Editing a minibinder against a transglycosylase SLT domain-containing protein

The target is a transglycosylase SLT domain-containing protein, or possibly one domain of it: MKLAWGKKVDRAFRDKVFAICDGFKWNRETHASWLMSCMAFESGETFSPSVRNAAGSGATGIIQFMPSTAKGLGTSTAELAAMSAVDQLDYVQKYFRPYASRIGTLSDMYMAILMPKFVGQPEDSVLFLDPKISYRQNAGLDANRDGKITKAEAASKVRAKFDKGMLDRFALEL

The starting minibinder is: QIPLDKLPAFHLLYADGGKPYIVNVYFKKKKDKKEFEKYMEELLEKYKDNPLPFKELIKKAKEFAKKKGLEVVEFRYGPL

Predicted structure:
Amino acid sequence: MKLAWGKKVDRAFRDKVFAICDGFKWNRETHASWLMSCMAFESGETFSPSVRNAAGSGATGIIQFMPSTAKGLGTSTAELAAMSAVDQLDYVQKYFRPYASRIGTLSDMYMAILMPKFVGQPEDSVLFLDPKISYRQNAGLDANRDGKITKAEAASKVRAKFDKGMLDRFALEL
Amino acid sequence: QIPLDKLPAFHLLYADGGKPYIVNVYFKKKKDKKEFEKYMEELLEKYKDNPLPFKELIKKAKEFAKKKGLEVVEFRYGPL
Repeated sequence: MKLAWGKKVDRAFRDKVFAICDGFKWNRETHASWLMSCMAFESGETFSPSVRNAAGSGATGIIQFMPSTAKGLGTSTAELAAMSAVDQLDYVQKYFRPYASRIGTLSDMYMAILMPKFVGQPEDSVLFLDPKISYRQNAGLDANRDGKITKAEAASKVRAKFDKGMLDRFALEL
Repeated sequence: QIPLDKLPAFHLLYADGGKPYIVNVYFKKKKDKKEFEKYMEELLEKYKDNPLPFKELIKKAKEFAKKKGLEVVEFRYGPL
């Protein structure tokens, strides 16, 4: 099987990603690469446990844990930044647990991070229900220019990371 | 821990310098989400012709929530 971004991480990291998939009864051949692609997107392709958000929000690590999220998982962004990437995957697993049974697409995997209420919803779901506020600021992402941003459109950046991660120089054959 | 998909939420996708940013704010109470939403609508309308830098938008949003004592569970923001 081919693992997206598999060449960017070591064996211990890949084995833990597969263990997470097994624990959630996810299909390794699909979900492992989706999770790798979300982590690539969130970490700027570094897979660093300590990478910080440029906006100054305090978001930290391989899925950009917010400080309040880290606290709710029983840790802190300081602790997350200090642990190995492999150990941080334990908290990635804890984070995904409430959503895991509803994740059937790459878009679902990304929605668990971006806007959890849309996990398991149709791909054409409109993420922004008040176009007066959302559309004026989002014209660059509205692919069909109709004032709506769909789940599929918002996930397009993670789709691009999946496609990049499947290139031979980033993907690992297993 | 309360799953975020069950909470009243405010969602905004905001452009600054051609880059998209997301704001997701989760509340305990629907009343607080509605009050925050109204403030954000007014703020965006006030600055529609001279949009605030994203960091300033976030600063004002956080200050409003604090001033009004809104019960915010999580205030997420950053690049999309």

All structures and binding effects here are computed predictions, which only experiments could confirm.

Step 1 makes D5E and A65I in the starting binder, and the modelled interaction gets weaker. In the binder's N-terminal loop, D5 forms a salt bridge with target R102 and rests against Y99 and P116. The longer glutamate keeps the bridge but trades Y99 for K117. Helical position 65 has no steady target contact either way. The starting design remains the template, the best design so far, on which the next edits are made.

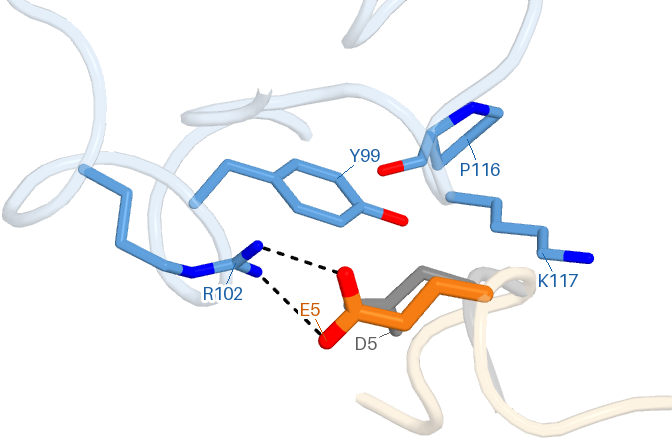
D5E near target Y99, R102, P116 and K117, with the old side chain gray, the new one orange and target residues blue. In every panel, a dashed line is a polar contact in that particular model; a bond that most other predictions lack is treated as absent in the text.

Step 2, E45Y with E74L, scores below the template. On the binder's third strand, E74 hydrogen-bonds to target S68 and T69. A leucine side chain cannot do this and keeps only the contact with M66. In the binder's first helix, E45Y gives up a salt bridge to target R136. Either polar loss could account for the decline.

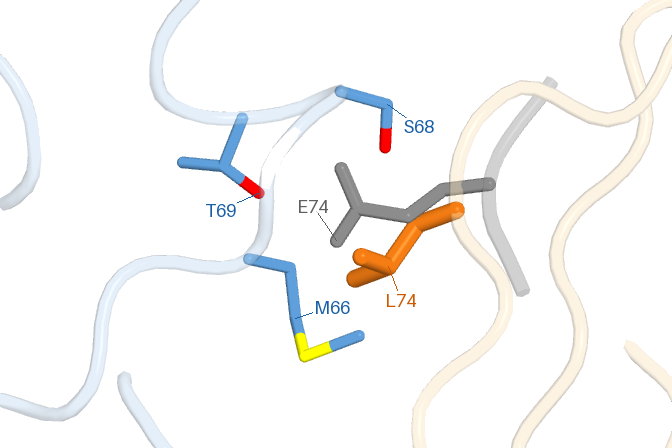
E74L beside target M66, S68 and T69.

Step 3 pairs D5F with Y77L and gives a far poorer predicted binder. The variant cannot be placed reliably on the target, so its contacts are unknown. Phenylalanine lacks the charge that paired with target R102, and leucine replaces a third-strand tyrosine that lay against target S57.

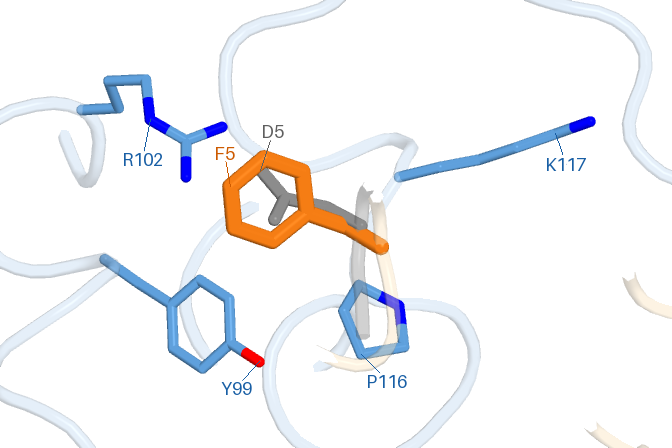
D5F with target Y99, R102, P116 and K117.

With A15N and I22M, step 4 is predicted to bind more tightly. On the binder's first strand, A15 already had a backbone hydrogen bond to target Q137. Asparagine adds a short side-chain amide that bonds to the Q137 backbone and to N138. On the second strand, the flexible M22 keeps target L114 and F128 and also reaches M115. Binder L13 gains a backbone bond to target S134 as well. Both the polar and the nonpolar gains may help, and both edits enter the template.

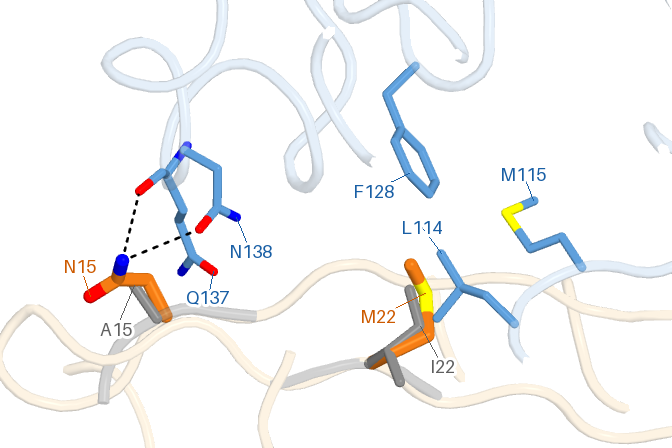
A15N and I22M among target L114, M115, F128, Q137 and N138.

Step 5 combines Q1S, L12F, L13P and P20Q, and it scores below the new template. Proline has no backbone NH to donate, which may be why binder position 13 loses its bond to target S134. Binder Q20 gains a hydrogen bond to target N138, but N15 loses its side-chain bonds in the same area. Binder S1 only grazes target G72, and F12 finds no steady partner.

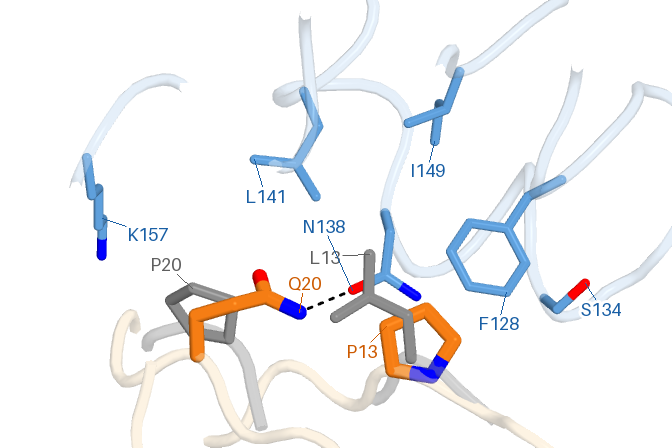
L13P and P20Q near target F128, S134, N138 and K157.

In step 6, H11S and A65V make the modelled interaction stronger. The contacts do not readily explain this. First-strand H11 lay against target M115 and F128, which the smaller serine hardly reaches, and binder V65 has no steady target contact. Elsewhere, binder P79 now meets target N53. The two edits are carried forward together.

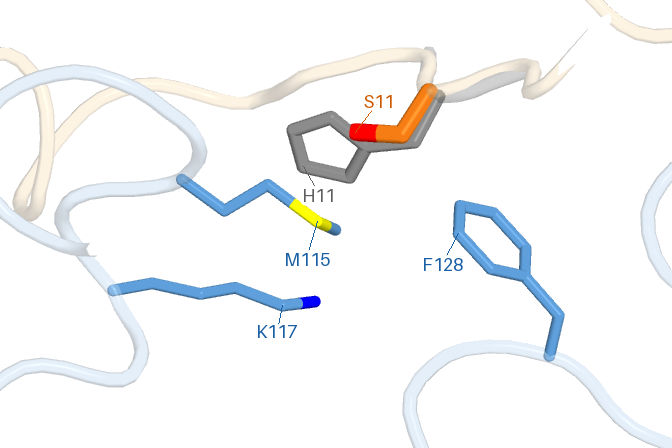
H11S beside target M115, K117 and F128.

Step 7 introduces P3V, D5W, Y77V and G78M, and the design is predicted to bind much more weakly. Binder W5 still covers target Y99, P116 and K117 but cannot form the salt bridge to R102. Binder V77 loses the tyrosine's contact with the target's A55 to S57 loop, along with backbone bonds to N53 and S57. New contacts from binder M78 to target I113 and L114 apparently do not compensate, and V3 makes no lasting contact.

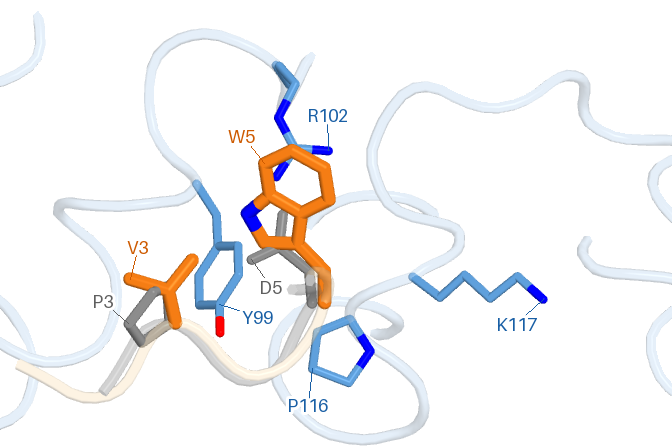
D5W and P3V near target Y99, R102, P116 and K117.

Step 8 brings Q1F, Y47N, G78E and L80F, yielding a better predicted binder. At the binder's N-terminus, F1 keeps the backbone bond to target G72 and the contacts with L73 and P98, and adds T69 and Y95. At the other end, L80 touched only target L114, whereas F80 also reaches Y110, L141, A154 and K157, with a backbone bond to K157.

Aromatic rings plausibly suit these largely nonpolar patches, though no edit is tested alone. Helical N47 has no steady target contact, and binder E78 sits near the like charge of target E42, so these may be passengers. All four edits join the template.

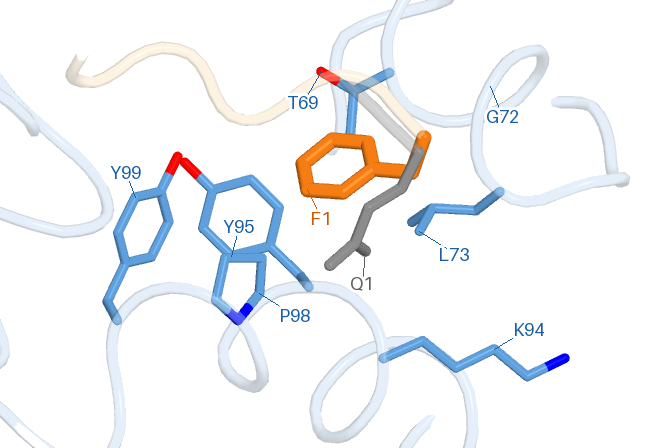
Q1F among target T69, G72, L73, Y95 and P98.

After F1K, Y26M, P51H and P79G in step 9, the modelled interaction gets far weaker. Binder K1 still bonds to target G72 but loses the ring's nonpolar contacts, and nearby P3 and L4 let go of target P98 and the bond to Y99. Binder G79 gives up target A55 and may loosen the chain. Binder M26 settles against target P116, while position 51 stays marginal.

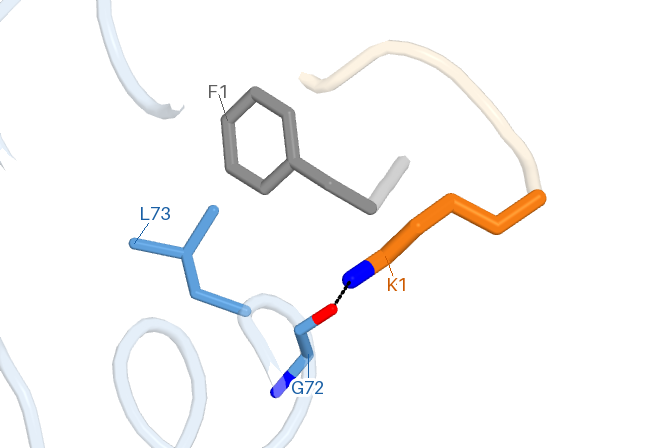
F1K near target G72 and L73, with the old binder laid onto the new pose.

Step 10 tries N15Q and P20W and scores below the template. Glutamine offers the same amide as asparagine on a longer arm, yet the hydrogen bonds to target Q137 and N138 disappear, which suggests that reach matters. Binder L13 also loses its hold on target S134. On the second strand, W20 gains contact with target L141, but the pair is still a net loss.

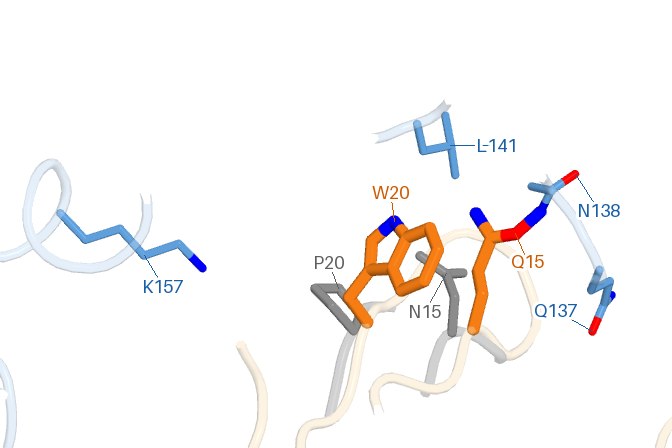
N15Q and P20W beside target Q137, N138, L141 and K157.

Step 11, made of F1H, P3Y, S11I and N15Q, is a much poorer predicted binder. Histidine is aromatic but smaller and more polar than phenylalanine, and it merely brushes target G72. Binder Q15 again fails to reproduce the asparagine's bonds. Binder Y3 keeps target P98 but not Y99, and I11 shifts from target F128 to M115. Disturbing separate parts of the interface at once may explain the size of the drop.

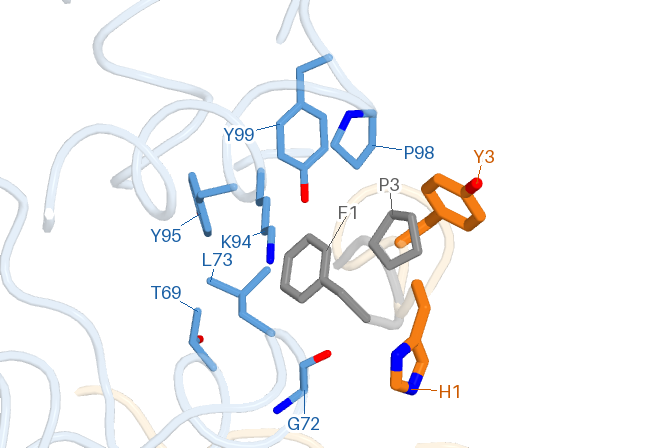
F1H and P3Y near target G72, L73, Y95, P98 and Y99.

Step 12 applies D5W, L13S, Y14L and Y77W, and predicted binding is far weaker. No dependable bound arrangement emerges, so only the old contacts offer clues. The edits remove the acid facing target R102, shrink the leucine against F128, and replace the tyrosines against Q137 and the A55 to S57 loop. Their effects cannot be separated.

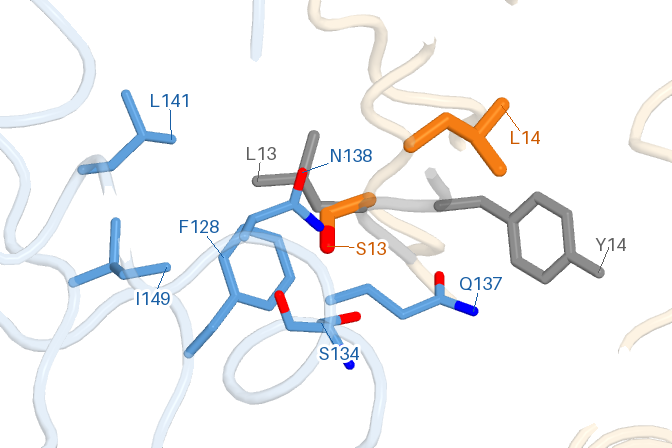
L13S and Y14L near target F128, S134, Q137 and N138, with the variant laid onto the earlier design's pose.

With D5P, L12H, R76W and F80M, step 13 scores far below the template. Binder P5 loses the salt bridge to target R102, and neighboring L4 loses its backbone bond to target Y99. Third-strand W76 gains nonpolar contacts but forfeits the arginine's salt bridge to target E42 and its bond to the Q64 backbone. Binder M80 retains only target L114 and A154 from the ring's patch. Closer contact between binder H12 and target I133 and S134 does not rescue the design.

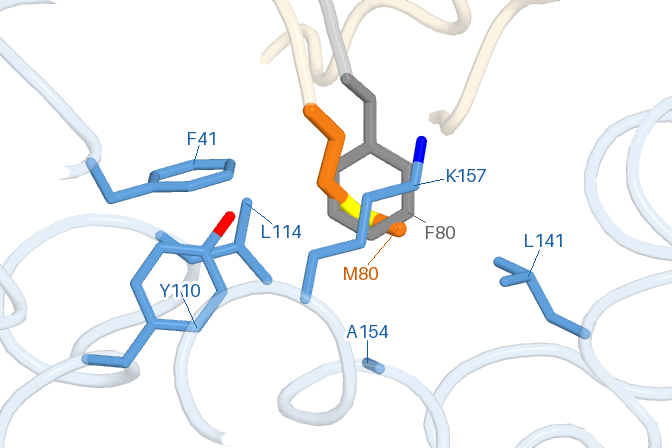
F80M among target Y110, L114, L141, A154 and K157.

Step 14 makes N15K and P79F, and the modelled interaction weakens. The long lysine lies against target L141 instead of bonding to Q137 and N138, and binder L13 again comes away from target S134. Binder F79 adds target A54 to its contact with A55, so the lost hydrogen bonds seem the likelier cause.

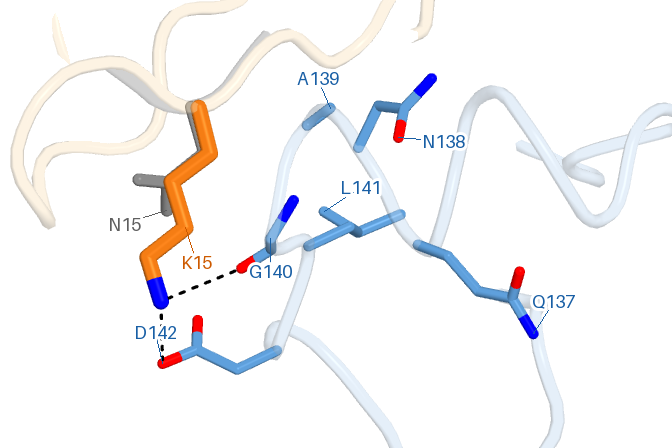
N15K beside target Q137, N138 and L141.

L13M and E78K, in step 15, produce a poorer predicted binder. Binder K78 turns the like-charge approach to target E42 into a salt bridge, which looks favorable. However, binder M13 loses the backbone bonds to target S134 and N138, and N15 loses its own bond to N138. The damage along the first strand probably outweighs any benefit from the charge swap.

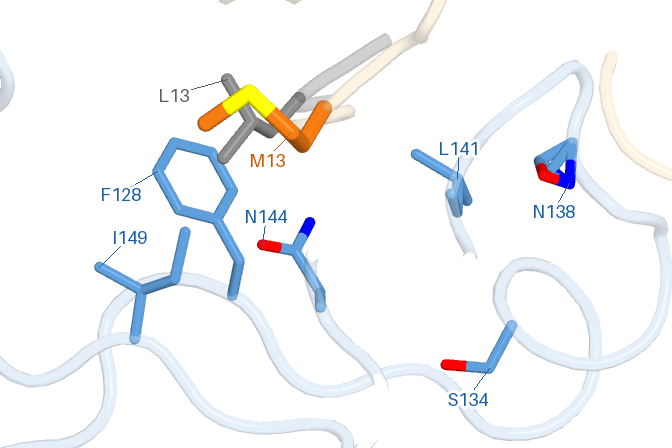
L13M near target F128, S134, N138 and L141.

Step 16 tests S11D and P79M, and predicted binding is essentially unchanged. Binder D11 touches target M115 in place of F128. Binder M79 leaves target A55 and only skims A54, while binder R76 picks up target I113. These exchanges appear tolerable, and the template stays as it is.

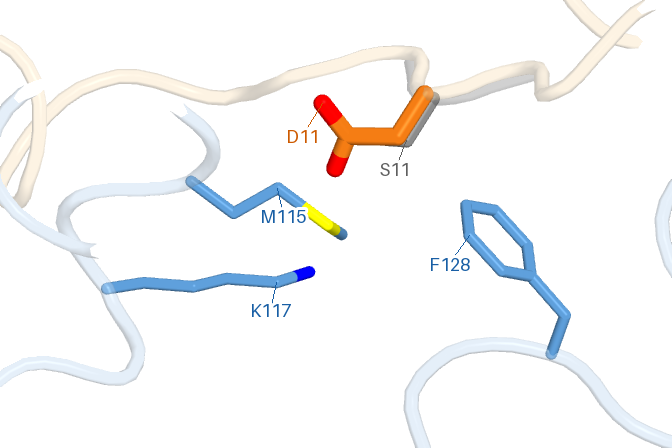
S11D beside target M115, K117 and F128.

Step 17 joins L13I with N15Q and is predicted to bind more weakly. The branched isoleucine keeps target F128 and N138 and adds L141, but loses the backbone bond to S134. Binder Q15 touches target Q137 without hydrogen-bonding to it, and the salt bridge from binder E41 to target K132 also goes. Even conservative edits seem enough to upset this strand's fit.

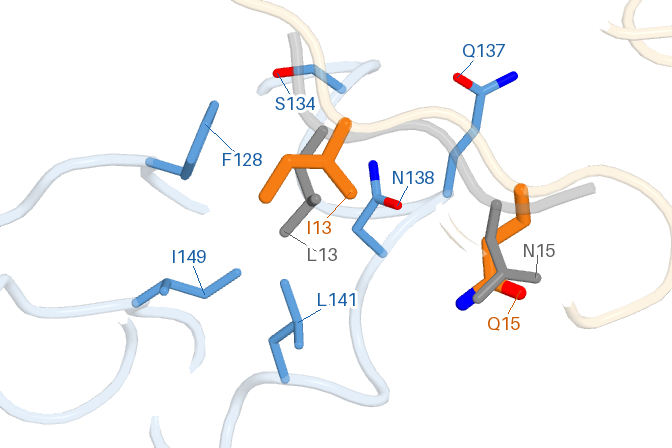
L13I and N15Q among target F128, S134, Q137, N138 and L141.

The best design overall is the template from step 8, a far better predicted binder than the start, with a confidently modelled interface. It carries Q1F, H11S, A15N, I22M, Y47N, A65V, G78E and L80F: FIPLDKLPAFSLLYNDGGKPYMVNVYFKKKKDKKEFEKYMEELLEKNKDNPLPFKELIKKAKEFVKKKGLEVVEFRYEPF

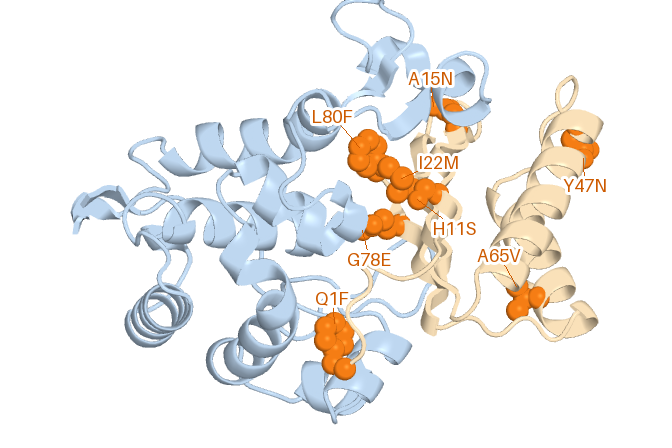
The final complex, with the target pale blue, the binder pale orange and side chains that differ from the start as orange spheres.

Because the edits come in groups, preferences at single positions are inferences. The predictions favor a nonpolar aromatic ring at each end of the binder, with F1 against target L73, Y95 and P98, and F80 against target Y110, L114 and L141. On the first strand they favor leucine at 13 and the short amide of asparagine at 15, which together sustain hydrogen bonds to target S134, Q137 and N138. Nonpolar M22 fits beside target L114 and F128, and a small polar residue serves at binder position 11.

The favored design also keeps its polar anchors: binder D5 opposite target R102, binder E74 at target S68 and T69, and binder R76 opposite target E42, with Y77 lying along the target's A55 to S57 loop. The predictions argue against swapping these anchors for nonpolar side chains, replacing L13, lengthening residue 15, or putting a polar or charged side chain in place of F1. Added nonpolar contact is favored where the existing hydrogen bonds and salt bridges largely survive.